A binder for the protein component of ribonuclease P from Bacillota faces a surface rich in arginine and lysine, with aromatic and aliphatic side chains lying among them. The chemical problem is to complement the positive charge while covering the nonpolar patches, without stranding polar groups away from water. All structures and binding changes described here are computed by a predictive model, not measured.

The target sequence is MGIITIKKNRDYRQVFTRGRYRSDRLLVLYRMANGTGGRRFGITVSRKLGGAVVRNRVRRRLKEICRLNPEAFPSGYDYVIVARPPAAECDHRVLTDSLLQLVGNIKNE

The starting design, a helical minibinder of 89 residues, is MDRIERAYREALERYGDSKIAFLYALSEALDGEYGESFGETMADMIDSPRLTEETVTDAVEDVAEDNGLSEERLEEVLEALLAVVRRNQ

Backbone model:
Amino acid sequence: MGIITIKKNRDYRQVFTRGRYRSDRLLVLYRMANGTGGRRFGITVSRKLGGAVVRNRVRRRLKEICRLNPEAFPSGYDYVIVARPPAAECDHRVLTDSLLQLVGNIKNE
Amino acid sequence: MDRIERAYREALERYGDSKIAFLYALSEALDGEYGESFGETMADMIDSPRLTEETVTDAVEDVAEDNGLSEERLEEVLEALLAVVRRNQ
């Protein structure tokens, strides 16, 4: 079963401008309460990161991390994940550790 | 004042950041559509130093390419957004 993704630019915009966030060299993670009890993901990759093949691979890896770690992403929130250029060349384990650490840091608040 | 310019100016007043103001104007110009391409434009803006006409042009062209917008639609959106940025810069 896949993850539910954010479809409308309005929803991306709201999370980006009103959400809480944490960042490191690889990623920025935004989170905003959505009022629906569900959980949705916006997975975005900077166009500066690379061409379509590279960007699609990074996007797929981030989707997989979100799908396989549901306990790290509480329901009731919209999450927007921004992949920065260095994410193009990192190992999957490094990307996983980065994302899970960022979401864990938001949860402790 | 049209909806695109109103979105730009209200966001500029609220957030004090022309890049955020542009994102609000872009959202109106695209009728709230193309969320993934819009998200990628947001991603590009995070590390940009400032909003310029080149930045606006690149963002609109990227959305148009990603979603197969006609040349006519691209020109319409770009002209509207450049006009707003010019009047407010």

The first trial combines E40D, in binder helix 3, with S48E, in the following loop, and the prediction is that the binder holds the target better. Glu40 lies against target Arg47 and forms salt bridges with it and Arg59. The shorter Asp40 pairs with target Arg55 and Arg59 and hydrogen-bonds to the backbone of Val45. Where Ser48 only grazes target Lys48, Glu48 forms a salt bridge. Both carboxylates suit this basic surface, though their contributions cannot be separated. The variant becomes the current lead.

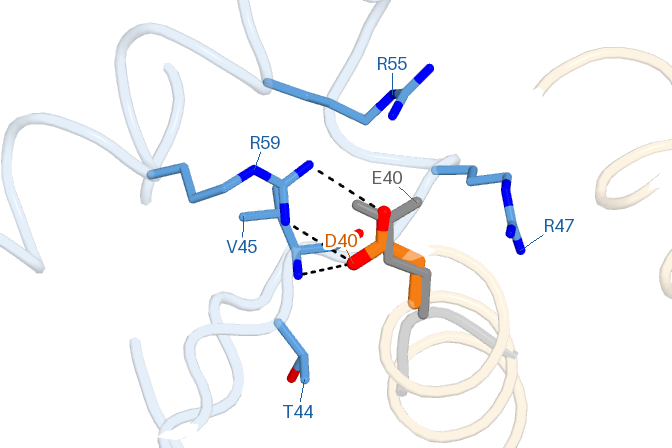
E40D near target Val45, Arg47, Arg55 and Arg59, with the old side chain in gray, the new one in orange and target residues in blue. Dashes in these pictures mark polar contacts in a single prediction; only those that persist from model to model count as bonds in the text.

After D40Y and A43S, both in helix 3, the predicted affinity is far lower. The model cannot place the binder with confidence, so no new contacts can be read. Tyrosine removes the charge that pairs with target Arg55 and Arg59, while serine adds a hydroxyl where Ala43 rests against target Ser46. Either change could be responsible.

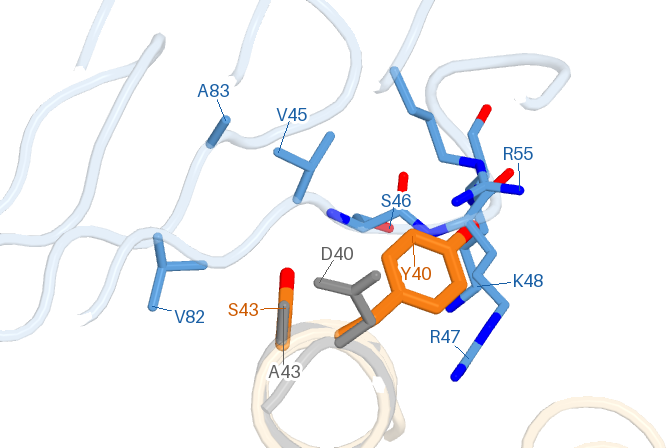
D40Y and A43S laid onto the earlier design's pose, near target Val45, Ser46 and Arg55.

F38Y, also in helix 3, probably binds more tightly than the current lead, by the model's estimate. Both rings lie against target Asn9 and Arg13, so the contacts do not explain the gain. A hydroxyl may suit these polar neighbours, although no new hydrogen bond appears. Tyr38 is carried forward.

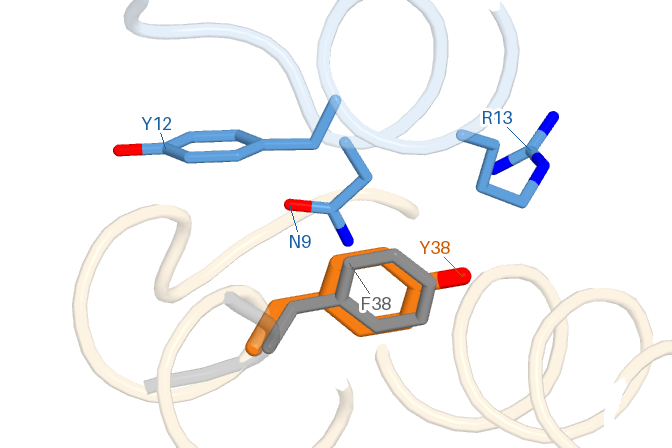
F38Y beside target Asn9, Tyr12 and Arg13.

According to the prediction, I46L, in the loop after helix 3, makes the binder much worse at holding the target. Ile46 touches target Phe16, Tyr30 and Val82, whereas Leu46 reaches only Phe16. The isomers are similarly hydrophobic, which suggests that branching close to the backbone fits this patch better.

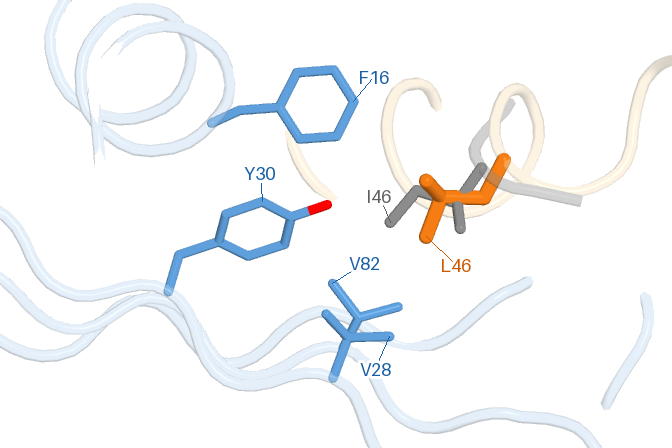
I46L among target Phe16, Val28, Tyr30 and Val82.

After D44W in helix 3 and D47F in the adjoining loop, the computed affinity falls sharply. Asp44 hydrogen-bonds to target Ser46 and the backbone of Arg47, and pairs with the Arg47 side chain; Trp44 merely leans on target Lys48. Phe47 gives up the salt bridge from Asp47 to target Arg84 and scarcely reaches Val28. Aromatic bulk appears a poor substitute for charge complementarity here.

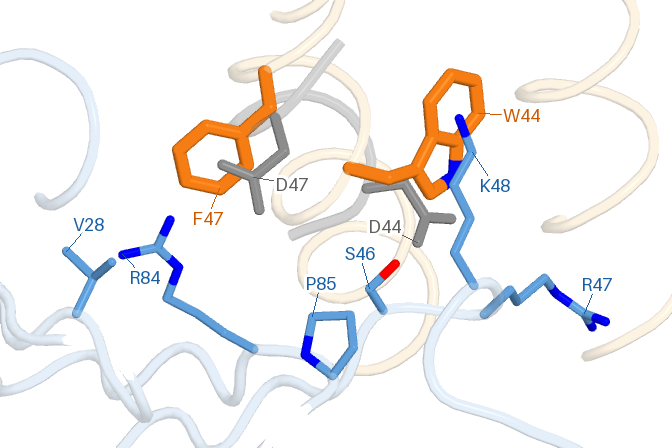
D44W and D47F near target Val28, Ser46, Arg47, Lys48 and Arg84.

Pairing Y24W in helix 2 with G39T in helix 3 probably gives a far looser complex than the current lead in the model. Trp24 keeps the tyrosine's contact with target Arg13 and adds a hydrogen bond involving backbone. Thr39 presses against target Tyr12 and Thr44, which Gly39 only brushes. The added contacts do not account for the loss, though either larger residue may crowd the interface.

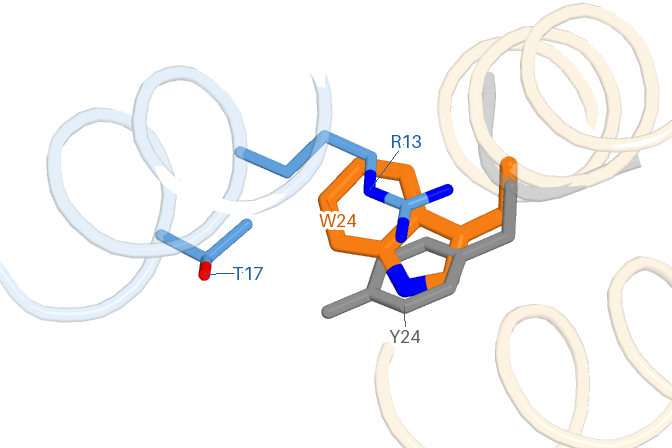
Y24W beside target Arg13 and Thr17.

G39A with T41A, both in helix 3, is predicted to improve the binder's hold. The Ala39 methyl group settles against the ring of target Tyr12, while Ala41 gives up the threonine's hydrogen bond to target Arg47. Elsewhere, binder Leu23 meets target Arg13, and binder Glu36 leaves target Arg59 and hydrogen-bonds to Thr5. Alanine favors helices more than either residue it replaces, so backbone stability may contribute alongside packing. Both edits enter the current lead.

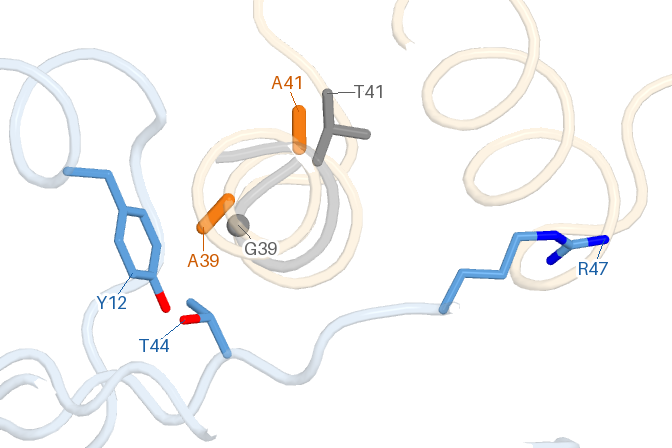
G39A and T41A near target Tyr12, Thr44 and Arg47.

With Y15F in helix 1 and A80E in helix 5, the expected affinity is far lower. Tyr15 rests on target Thr17, which Phe15 hardly reaches, and position 80 has no persistent target contact in either form. The recently gained contacts of binder Leu23 and Glu36 also disappear. The loss cannot be assigned to one edit.

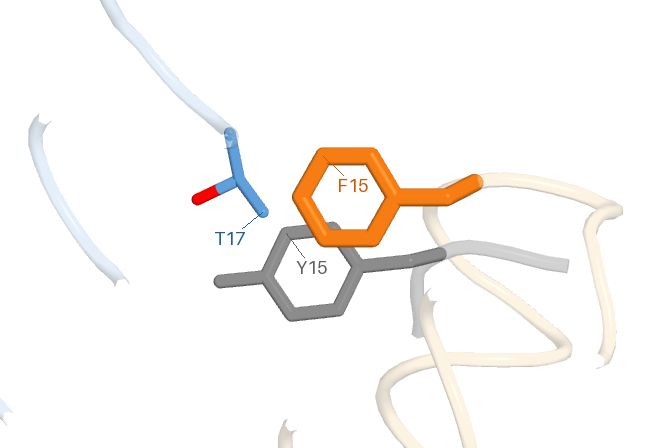
Y15F beside target Thr17.

E13A in helix 1, together with the loop edit I46L, is modelled as much looser than the current lead. Position 13 stays clear of the target. Ile46 now sits against target Val28 and Val82, and leucine again touches only Phe16. This agrees with the result for I46L alone and points to a need to cover the target's strand residues.

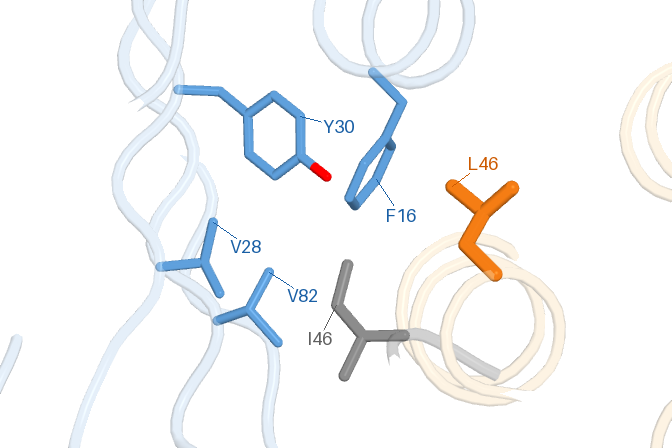
I46L near target Phe16, Val28, Tyr30 and Val82.

The model finds that Y15F with the loop edit D47E leaves the binder far less able to hold the target. Phe15 loses contact with target Thr17, while the longer Glu47 preserves the salt bridge to target Arg84. Y15F has now accompanied a large loss twice, which casts suspicion on removing the hydroxyl, but neither trial isolates it.

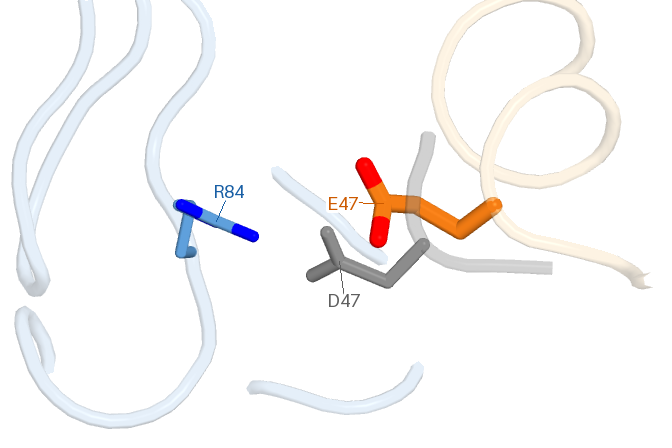
D47E beside target Arg84.

After A39S in helix 3 and L69I in the loop before helix 5, predicted affinity drops steeply. Ser39 keeps the alanine's contact with target Tyr12 and adds Thr44; neither residue at position 69 engages the target. A hydroxyl may be costly to bury here, as with Thr39, but L69I could also disturb the binder's own packing.

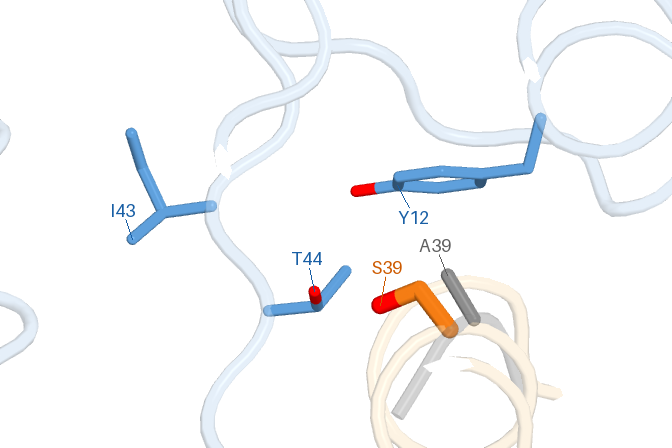
A39S near target Tyr12, Ile43 and Thr44.

E33A, in the loop before helix 3, combined with A39L is probably far looser than the current lead, as computed. No reliable arrangement of the complex emerges. Glu33 hydrogen-bonds to target Asn9 through backbone, which alanine could in principle preserve, whereas leucine needs much more room than Ala39 beside target Tyr12. Crowding is a plausible but unproven cause.

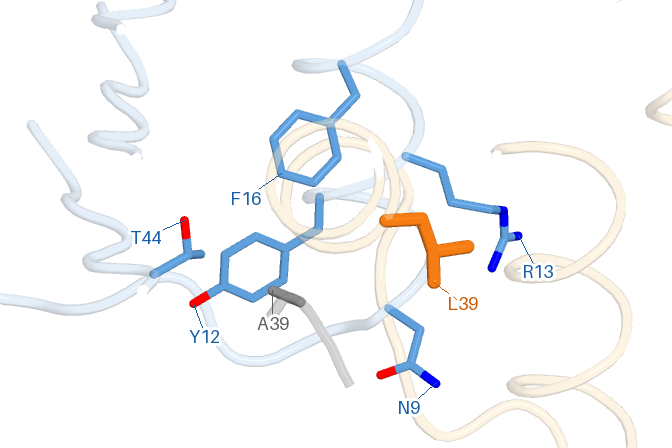
A39L laid onto the earlier design's pose, near target Asn9, Tyr12, Phe16 and Thr44.

According to the prediction, K19R in helix 2 greatly weakens the binder's hold. Neither side chain makes lasting contact with the target, and the charge is unchanged. Binder Leu23, Ser27 and Glu36 lose contacts with target Arg13, Asn9 and Thr5, respectively, while others form elsewhere. Any effect seems indirect, and its origin is unclear.

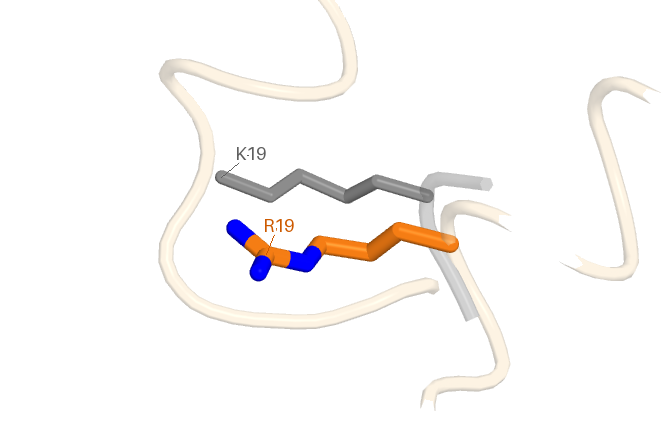
K19R, with no target residue close enough to be drawn.

After the loop edit E33Q, the modelled affinity is much lower. Gln33 retains the backbone hydrogen bond to target Asn9, and the only contact lost is between binder Asp58 and target Arg47. Removing a negative charge could reduce attraction to this basic target, but the contacts hardly explain so large a change.

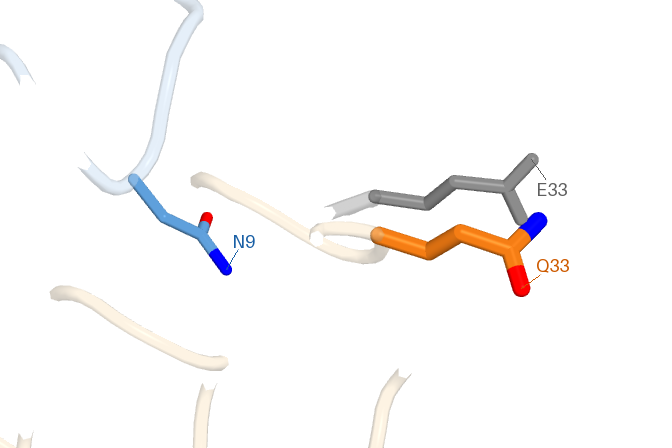
E33Q beside target Asn9.

E33Q together with V77I, in helix 5, is probably indistinguishable from the current lead in predicted binding. The Asn9 bond again survives, the Asp58 contact again goes, and position 77 does not engage the target. Ile77 may compensate from within the binder, or the prediction may be sensitive to small changes; either way, charge at position 33 does not appear indispensable. Neither edit is retained.

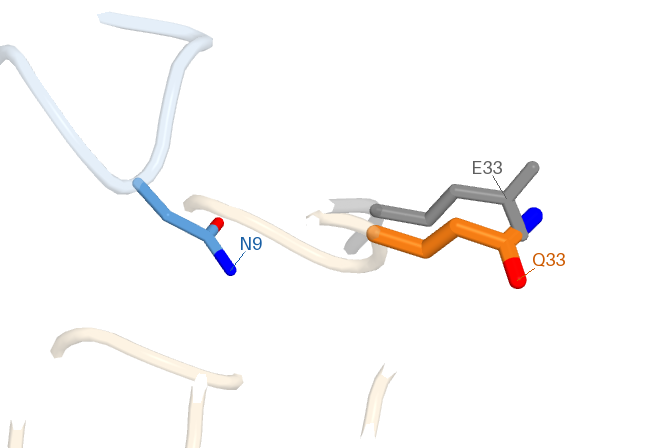
E33Q, from the variant also carrying V77I, beside target Asn9.

Y24W in helix 2 with M42Y in helix 3 makes the binder far worse at holding the target in the calculation. Trp24 extends from target Arg13 to Thr17, and Tyr42 touches target Phe16 as the methionine does. However, the binder shifts position: its Tyr15 and Ile20 leave target Thr17, and its Leu23 leaves Arg13. A new salt bridge from binder Glu28 to target Arg13 does not compensate. The larger rings may be pushing the binder out of register.

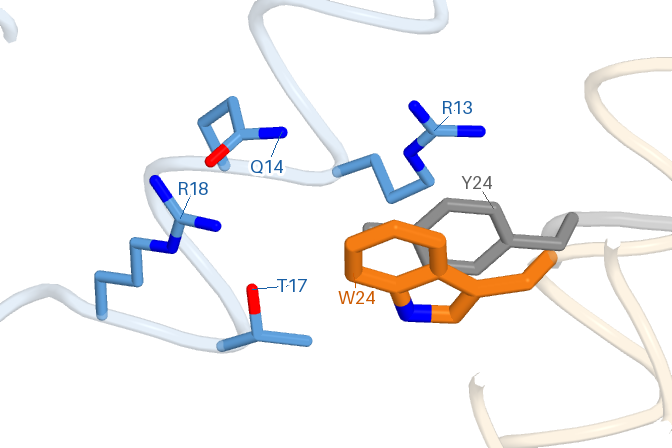
Y24W near target Arg13, Gln14, Thr17 and Arg18.

After L74K in helix 5, the predicted affinity is higher. Neither residue contacts the target, but binder Glu65 gains a salt bridge to target Arg55, so the benefit is presumably indirect. Binder Tyr15 also leaves target Thr17, suggesting that this contact is dispensable and cannot by itself explain the Y15F results. Lys74 joins the current lead.

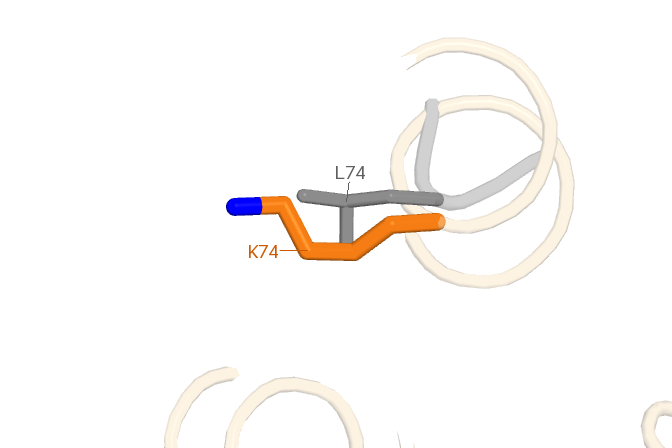
L74K, with no target residue close enough to be drawn.

Y38F, in helix 3, is expected to bind far more loosely than the current lead. The ring still lies against target Asn9 and Arg13, but binder Leu23, Glu36 and Ala43 lose contacts with target Arg13, Thr5 and Thr44, respectively. Single edits in both directions thus favor tyrosine, perhaps because its hydroxyl helps seat the binder at this polar edge.

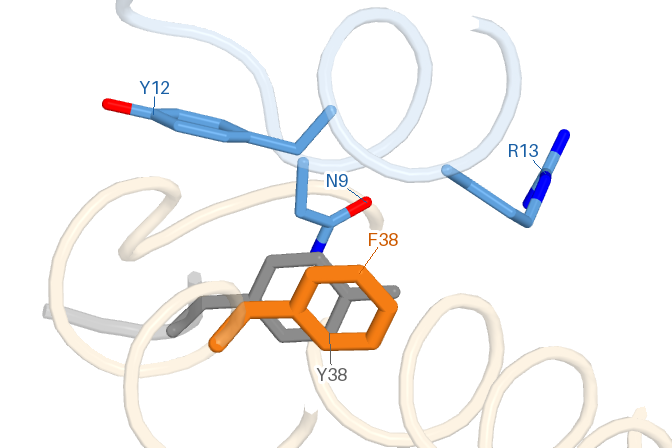
Y38F beside target Asn9, Tyr12 and Arg13.

The best design overall carries F38Y, G39A, E40D, T41A, S48E and L74K. Its interface is modelled with confidence, and its predicted binding is far better than that of the starting design.

Its sequence is MDRIERAYREALERYGDSKIAFLYALSEALDGEYGESYADAMADMIDEPRLTEETVTDAVEDVAEDNGLSEERKEEVLEALLAVVRRNQ

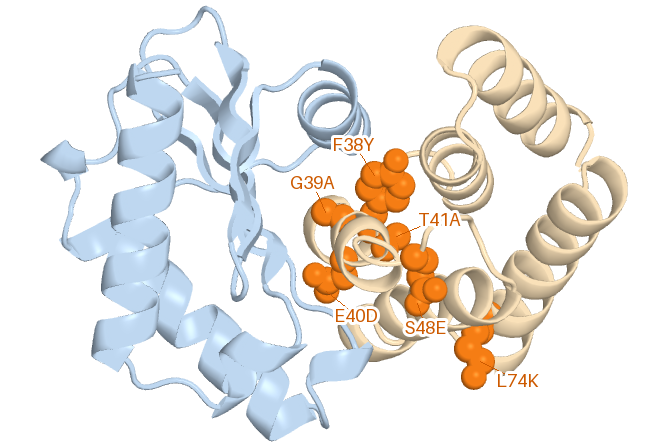
The whole final complex, with the target in pale blue, the binder in pale orange and side chains that differ from the start as orange spheres.

For this target, the predictions favor a closely fitted nonpolar centre bordered by acidic side chains, carried mainly on binder helix 3 and the following loop. The clearest preferences are tyrosine at binder position 38, against target Asn9 and Arg13, and isoleucine at 46, over target Val28 and Val82. Paired edits suggest a small nonpolar residue, alanine, at 39 against target Tyr12. Binder Leu23 and Met42 cover target Phe16, while Tyr24 and Ser27 meet target Arg13.

Around this centre, the favored design places binder Asp40 at target Arg59 and the Val45 backbone, Asp44 at the Arg47 backbone, Asp47 at Arg84 and Glu48 at Lys48. Binder Glu36, Asp62 and Glu65 add pairing with target Lys7, Arg47 and Arg55. The predictions argue against leucine at 46 and phenylalanine at 38 and, less directly, against aromatics in place of the interface acids, larger or polar residues at 39, and added bulk at 24 and 42. Even conservative edits away from the target can change predicted binding, so additional contacts alone are a poor guide to a better design.